The target is phage tail assembly chaperone G from Streptococcus, possibly a single domain of it.

Target sequence: MSKLKITIKNKYGEEEVRRSKEITARDYRDFLVLRKKTESEEVDAVEVFDLELEFIVGLFEDVTVDELLDYTDYRQIYEIYLKVYEHLVGGGSDDEEGKK

Starting nanobody (the binder), numbered sequentially along the chain: QVQLAETGGGLVQPGGARTLSCAASESVLIFSSVGWYRQAPGKPRELVAEIKSDGRLNYGDSLKGRFTISRDNAANTVNLQMNNLAPEDTALYYCNAQLKALGGLFEYWGQGTQVTVSS

The predicted pose of the binder on its target:
């Protein structure tokens, strides 16, 4: 599995790029388990949000849930989520050919 | 940004068939559901068919047996096969995708493709 990059904000409002650990088959399996929970209707919205943040953070050595919750705005977290999902389900590339 | 593009619309004789295709800018596998809705003049938009991420299929009640939805992962499309078309099937057909993420629901629509069934 290839690595991915995300952009977060620090406590000063400055953008920082973070790179994932080597993403393993275990990470992919954990993603599938998480996805099944998020789509079941049995788990409430806050629990899903927390589980998704914990999963995302776990792909990095230098990102914490508090950094995302405290300094990165919700729209930016949504974009990070989309990037992570796309990386894991198929598209994985930087999309240089299909960026537009 | 998620984009959806419909193709396959046009003019069809009664009793005819047509296949609509929805192409997505992202893998269709990221969505919790992808499907087709239609809107005839003066009527509310209604579900035609949808496919859930786990493969479950839902069809609108009035469409039993005539319409089939499928997902083509290699082409990255969701397709609607329509058979035995009648004038009441005349409508603008929209591709719809839903993403459950971060405790919320995000919804995307294509521009629509017109299907007209006329004698």
């Amino acid at each position: 599995m290839s690595k991915l990059k995300i952009t977060i904000k620090n406590k000063y409002g400055e953008e920082e790029v973070r790179r994932s650990k080597e993403i393993t088959a275990r990470d992919y399996r954990d993603f599938l388990v998480l996805r099944k929970k998020t789509e079941s209707e049995e788990v409430d919205a806050v629990e899903v949000f927390d589980l998704e943040l914990e999963f995302i953070v776990g792909l990095f050595e230098d990102v914490t849930v508090d950094e995302l919750l405290d300094y990165t705005d919700y729209r930016q977290i949504y974009e990070i989520y989309l990037k992570v999902y796309e990386h894991l389900v198929g598209g994985g590339s930087d999309d240089e050919e299909g960026k537009k | 940004q998620v984009q959806l593009a419909e193709t396959g619309g046009g003019l069809v004789q009664p009793g005819g068939a047509r296949t609509l295709s929805c192409a997505a800018s992202e893998s269709v596998l990221i969505f919790s559901s992808v499907g087709w809705y239609r809107q005839a003049p003066g009527k509310p938009r209604e579900l035609v068919a949808e496919i859930k991420s786990d493969g479950r299929l839902n069809y609108g009640d009035s469409l039993k047996g005539r319409f089939t939805i499928s997902r083509d992962n290699a082409a990255n499309t969701v397709n609607l096969q329509m058979n035995n078309l009648a004038p009441e099937d005349t409508a603008l057909y929209y591709c719809n995708a839903q993403l459950k993420a971060l405790g919320g629901l995000f919804e995307y629509w294509g521009q629509g493709t017109q299907v007209t069934v006329s004698s």

All structures and binding effects here are computed, and confirming them would take experiments.

## Step 1: CDR3 position 102

Problem: What happens when the binder's leucine 102 is changed to phenylalanine?

Solution: The mutation is predicted to weaken binding. Leu102 nestles among the target's Phe49, Tyr74, Ile77, Tyr78 and Tyr81, and its backbone hydrogen-bonds to target Glu52. Phenylalanine yields no reliable binding pose, perhaps because its rigid ring fits this hydrophobic pocket poorly. The starting design remains the current lead.

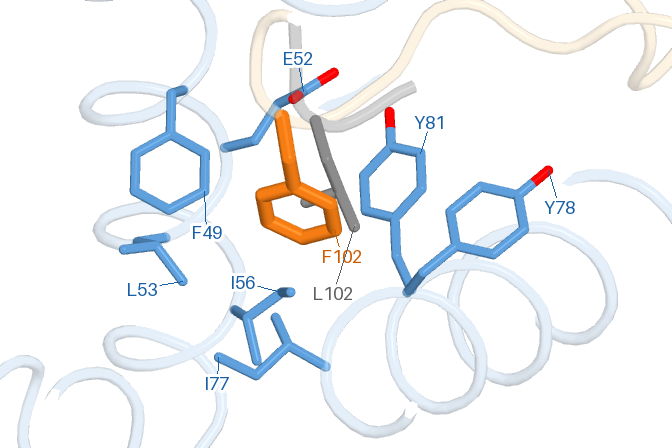
Leucine 102 (gray) to phenylalanine (orange), with target residues including Phe49, Ile77, Tyr78 and Tyr81 in blue. Here and below, any dashes link polar atoms that lie close in one sampled model; the text follows the consensus of the predictions, so the two can differ.

## Step 2: CDR3 position 103

Problem: What does glycine 103 to histidine do?

Solution: It comes out far behind in the prediction and is dropped. Gly103 only grazes the target's Ala45, Val48, Phe49 and Glu52, and the histidine variant cannot be placed with confidence. The loop probably needs glycine's small size or backbone freedom here.

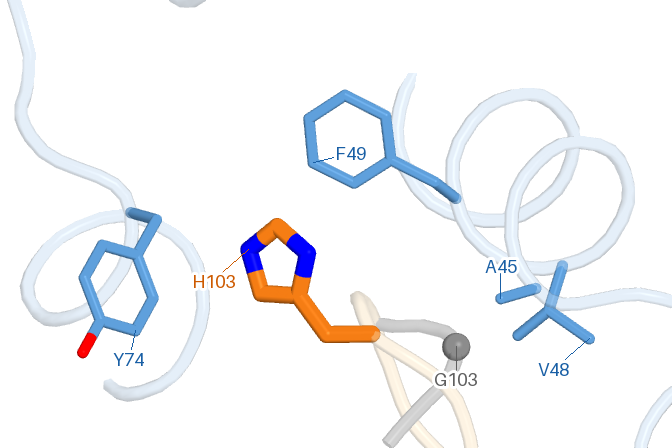
Glycine 103 to histidine, with target Ala45, Val48, Phe49 and Tyr74.

## Step 3: CDR3 position 101

Problem: How does alanine 101 to leucine fare?

Solution: The score is essentially unchanged, so alanine stays. Ala101 rests on target Tyr81, and leucine also reaches target Tyr78. There seems to be room for a larger side chain, but little reward.

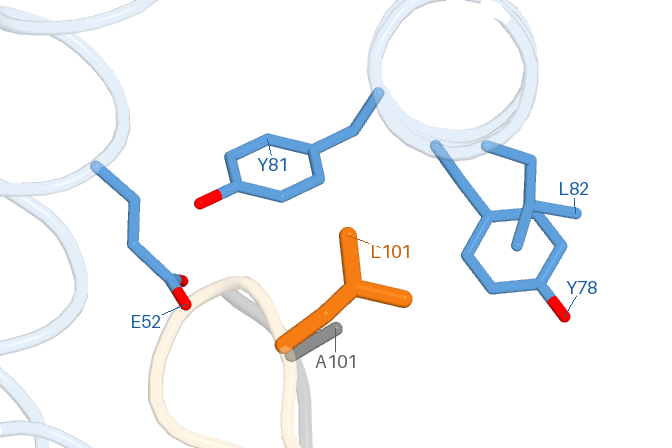
Alanine 101 to leucine, with target Glu52, Tyr78, Tyr81 and Leu82.

## Step 4: CDR1 position 31

Problem: What follows from phenylalanine 31 to glutamine?

Solution: Predicted binding is about the same, and the mutation is not kept. Phe31 only brushes target Arg35, whereas glutamine lies against target Tyr85 in a shifted pose. Binder Ser27 trades its backbone hydrogen bond to target Glu86 for side-chain bonding and packing, while binder Leu29 loses its backbone bond to Arg35. These changes may cancel out.

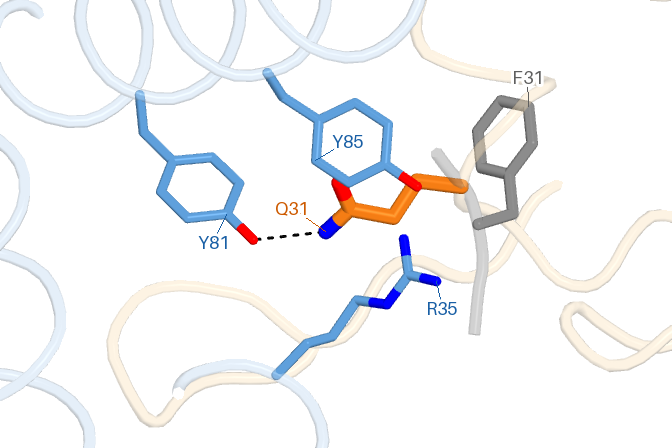
Phenylalanine 31 to glutamine, with target Arg35, Tyr81 and Tyr85.

## Step 5: CDR3 position 99

Problem: What is the effect of leucine 99 to alanine?

Solution: It is computed to be unfavorable, so leucine stays. Leu99 sits against the target's Tyr78 and Tyr85, and no dependable pose emerges with alanine. A methyl group is probably too short to cover these rings.

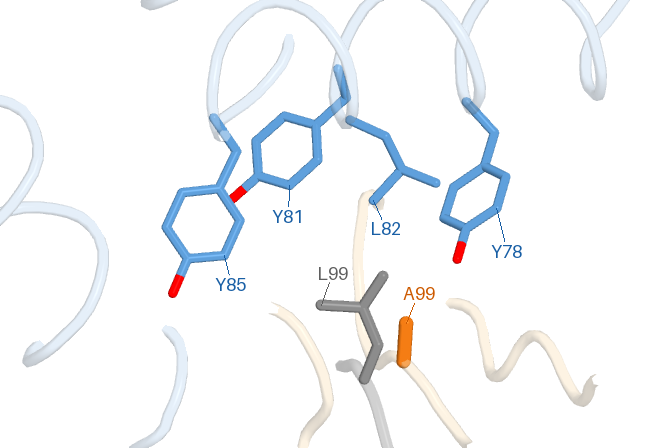
Leucine 99 to alanine, with target Tyr78, Tyr81, Leu82 and Tyr85.

## Step 6: CDR3 position 102

Problem: How does leucine 102 to methionine compare?

Solution: Methionine is superior by the score, and this design becomes the current lead. It keeps leucine's contacts with target Phe49, Ile77 and Tyr81 and the backbone bond to target Glu52, but gives up target Tyr74 and Tyr78. Binder Gly103 gains its own backbone hydrogen bond to Glu52. The flexible side chain may help this version of the loop settle.

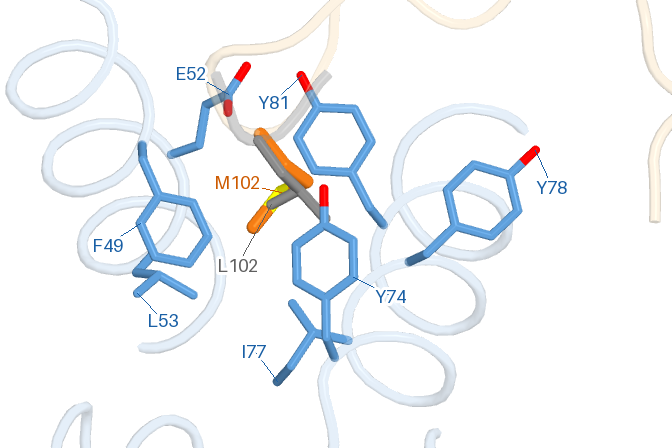
Leucine 102 to methionine, with target Phe49, Glu52, Tyr74, Ile77, Tyr78 and Tyr81.

## Step 7: CDR3 position 100

Problem: What comes of lysine 100 to glutamate?

Solution: The mutation is predicted to destabilize the complex severely and is discarded. Lys100 lies against target Glu39 in the current lead, and forms a salt bridge with target Glu41 in the starting design. Glutamate leaves the pose uncertain, plausibly because these acidic neighbors repel it.

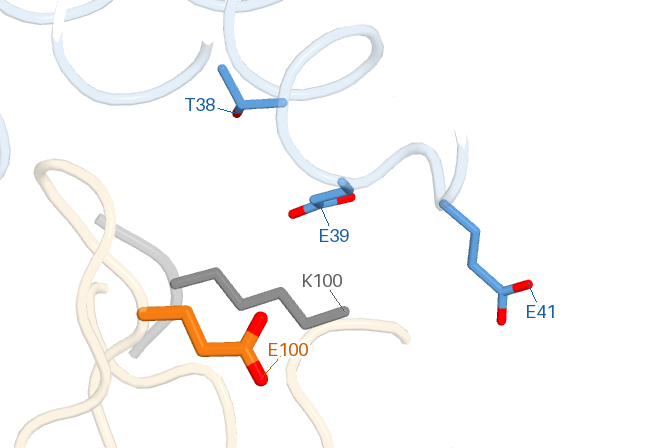
Lysine 100 to glutamate, with target Thr38, Glu39 and Glu41.

## Step 8: CDR3 position 99

Problem: What does leucine 99 to tryptophan do?

Solution: It comes out far ahead in the prediction and joins Met102 in the current lead. Leu99 has been making only glancing contact with target Tyr78 and Leu82. Tryptophan presses against both, plus target Tyr81 and Tyr85, so its broad ring probably covers hydrophobic surface that shorter side chains cannot.

Elsewhere, binder Glu26 meets target Leu82, binder Ser32 hydrogen-bonds to target Glu39, and binder Ile30 trades target Val89 for Glu86. Binder Ala101 loses its contact with Tyr81, and binder Gly103 its bond to target Glu52.

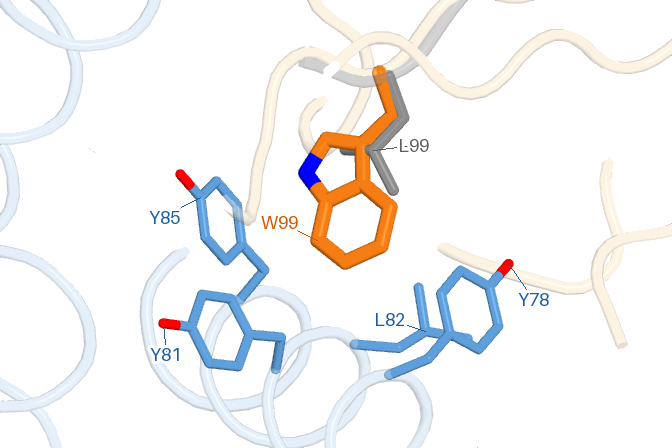
Leucine 99 to tryptophan, with target Tyr78, Tyr81, Leu82 and Tyr85.

## Step 9: CDR1 position 29

Problem: Does leucine 29 to methionine alter the prediction?

Solution: The two come out level, and leucine is retained. Each touches target Val89 and hydrogen-bonds through its backbone to target Arg35, so either hydrophobic side chain seems adequate.

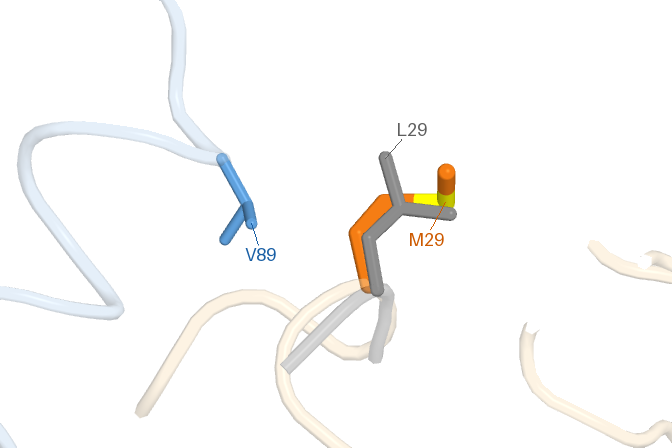
Leucine 29 to methionine, with target Val89.

## Step 10: CDR1 position 30

Problem: What about isoleucine 30 to methionine?

Solution: This variant is inferior by the score and is set aside. Methionine preserves the backbone bond to target Arg35 and the packing against target Leu82 and Tyr85, but loses contact with target Glu86. Isoleucine's branched shape may fit this helix surface better.

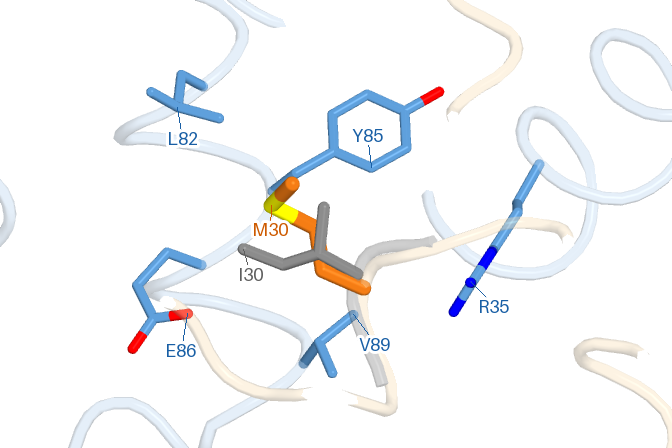
Isoleucine 30 to methionine, with target Arg35, Leu82, Tyr85, Glu86 and Val89.

## Step 11: CDR3 position 101

Problem: How does alanine 101 to isoleucine fare?

Solution: It is computed to be neutral, so alanine stays. Ala101 now rests on target Tyr85. Isoleucine adds target Tyr78 and Tyr81, while Val2 in the binder's framework loses target Leu82. As with leucine here, extra contact brings no predicted gain.

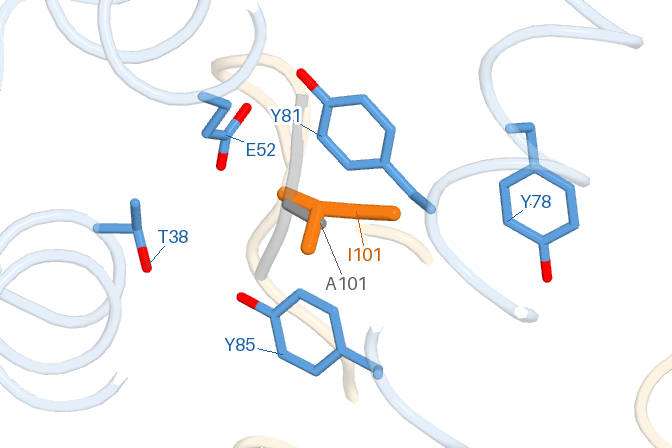
Alanine 101 to isoleucine, with target Tyr78, Tyr81 and Tyr85.

## Step 12: CDR2 position 53

Problem: What results from serine 53 to histidine?

Solution: Predicted binding holds steady, and serine is kept. Its hydrogen bond to target Glu39 gives way to histidine packing against that residue, while binder Ser32 stops packing there. This particular bond appears replaceable.

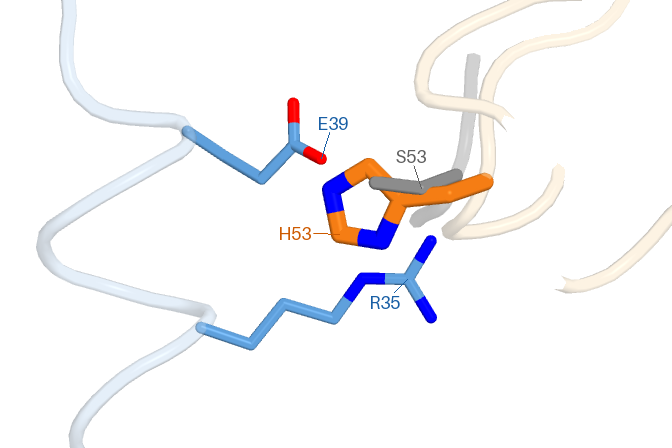
Serine 53 to histidine, with target Arg35 and Glu39.

## Step 13: CDR1 position 32

Problem: What is the effect of serine 32 to glycine?

Solution: The mutation is predicted to weaken binding greatly and is rejected. Ser32 both touches and hydrogen-bonds to target Glu39, while glycine makes no lasting contact. Binder Val2 and Glu26 lose target Leu82, binder Leu29 loses its bond to target Arg35, and Glu26 approaches the like-charged target Glu86.

New hydrogen bonds, from binder Ser27 to Glu86 and from binder Phe31's backbone to target Tyr85, do not compensate. Serine may help hold the whole loop in position.

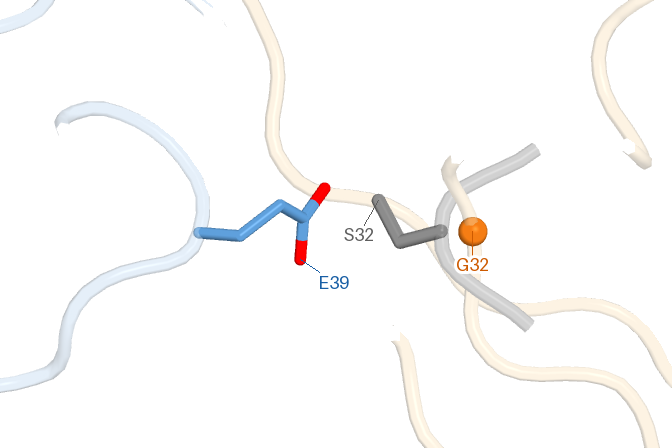
Serine 32 to glycine, with target Glu39.

## Step 14: CDR1 position 26

Problem: What happens with glutamate 26 to isoleucine?

Solution: The score hardly moves, so the current lead stands. Both side chains lean on target Leu82, and binder Ile30 regains contact with target Val89. Charge seems to matter little at position 26 in this pose.

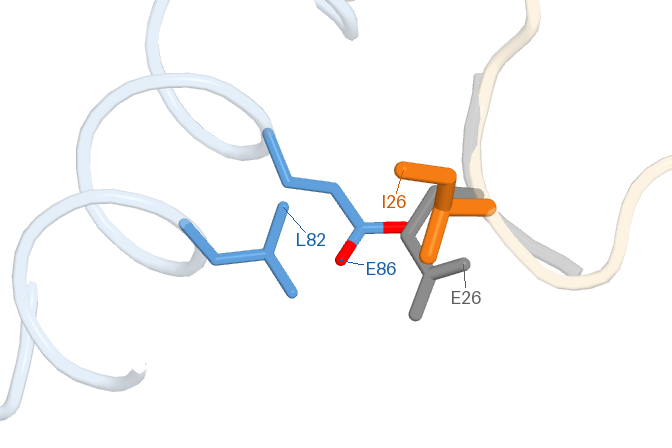
Glutamate 26 to isoleucine, with target Leu82 and Glu86.

## Step 15: CDR3 position 103

Problem: How does glycine 103 to aspartate compare?

Solution: It is computed to be highly unfavorable, and glycine stays. Where glycine skims the target's Ala45, Val48, Phe49 and Glu52, aspartate touches and hydrogen-bonds to target Tyr74. Those new contacts do not explain the loss. As with histidine, a side chain may crowd or strain the loop, and negative charge near Glu52 could add to the cost.

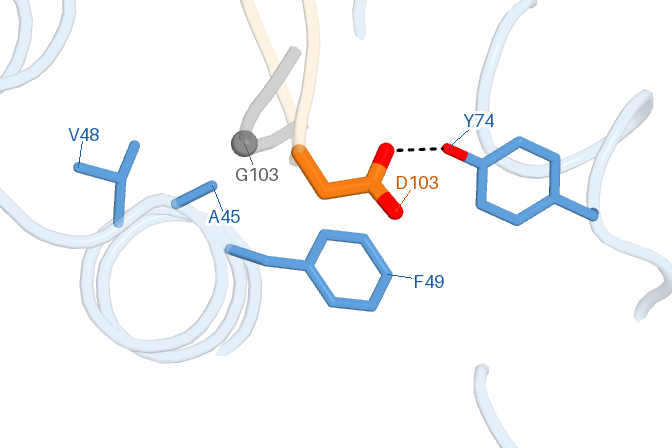
Glycine 103 to aspartate, with target Ala45, Val48, Phe49 and Tyr74.

## Step 16: CDR1 position 30

Problem: What follows from isoleucine 30 to asparagine?

Solution: Asparagine falls far behind in the prediction and is not adopted. Ile30 lies across target Leu82, Tyr85 and Glu86, with its backbone bonded to target Arg35, whereas the variant has no trustworthy pose. A polar amide probably suits this largely hydrophobic patch even less than methionine does.

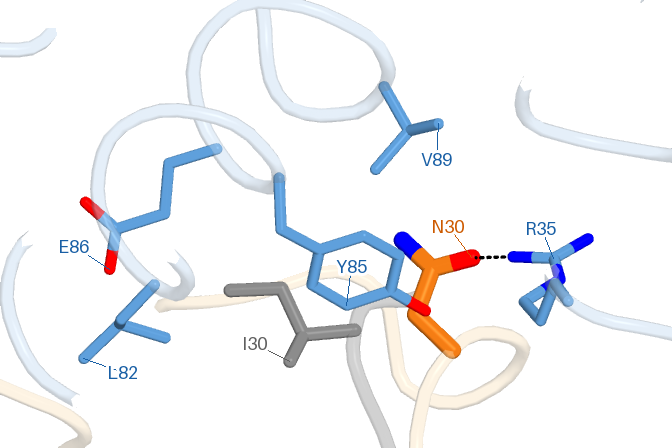
Isoleucine 30 to asparagine, with target Arg35, Leu82, Tyr85, Glu86 and Val89.

## Step 17: CDR3 position 102

Problem: With Trp99 in the binder, what does methionine 102 to leucine do?

Solution: It is predicted to strengthen binding and is kept. Both residues contact target Phe49, Tyr74, Ile77, Tyr78 and Tyr81, with a backbone bond to target Glu52. With leucine, however, binder Ala101 regains Tyr81 and binder Gly103 bonds to Glu52 again.

This reverses step 6, suggesting that the preferred residue depends on position 99. Both gains coincide with the Gly103 bond, so the seating of the loop may be what matters.

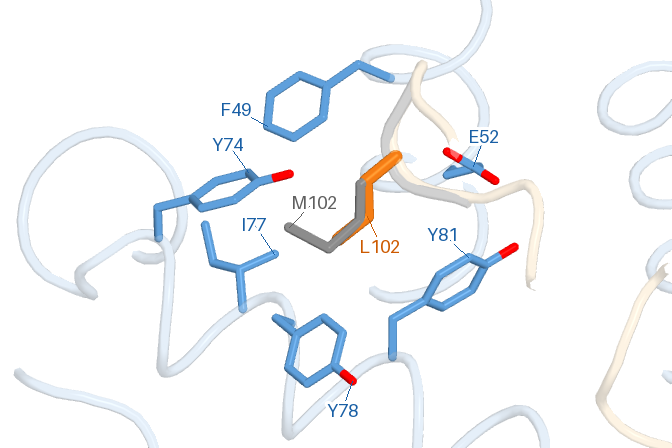
Methionine 102 to leucine, with target Phe49, Glu52, Tyr74, Ile77, Tyr78 and Tyr81.

## What the predictions favor

The best design differs from the start only by leucine 99 to tryptophan. It is far superior by the score and has a confidently modelled interface.

Final sequence: QVQLAETGGGLVQPGGARTLSCAASESVLIFSSVGWYRQAPGKPRELVAEIKSDGRLNYGDSLKGRFTISRDNAANTVNLQMNNLAPEDTALYYCNAQWKALGGLFEYWGQGTQVTVSS

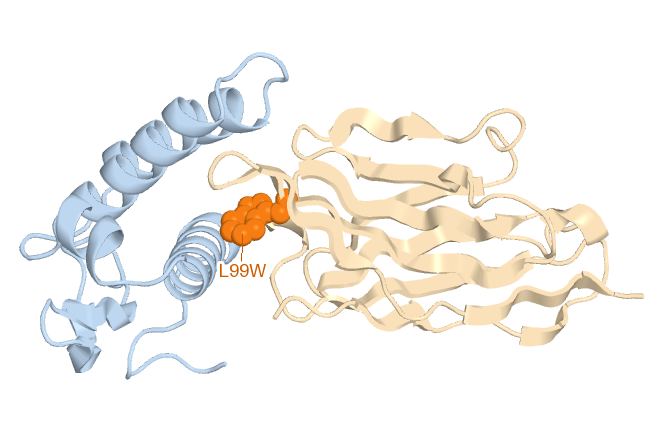
The final complex, with the target pale blue, the binder pale orange and the changed side chain as orange spheres.

The predictions favor a binder whose CDR3 covers the target's tyrosine-rich helix. Position 99 does best with tryptophan, spanning target Tyr78, Tyr81, Leu82 and Tyr85. Position 102 wants an aliphatic side chain in the pocket by target Phe49 and Ile77, preferably leucine alongside Trp99. Glycine is favored at 103, where the backbone can bond to target Glu52, and lysine at 100, near the target's acidic Glu39 and Glu41.

In CDR1, the predictions favor branched, hydrophobic Ile30 against target Leu82 and Tyr85, and Ser32 as a hydrogen-bond partner for target Glu39. Binder positions 26, 29, 31, 53 and 101 tolerate the mutations tried without predicted gain. The changes to avoid are shrinking 99, placing phenylalanine at 102, adding histidine or aspartate at 103, reversing the charge at 100, putting methionine or asparagine at 30, and removing the serine side chain at 32.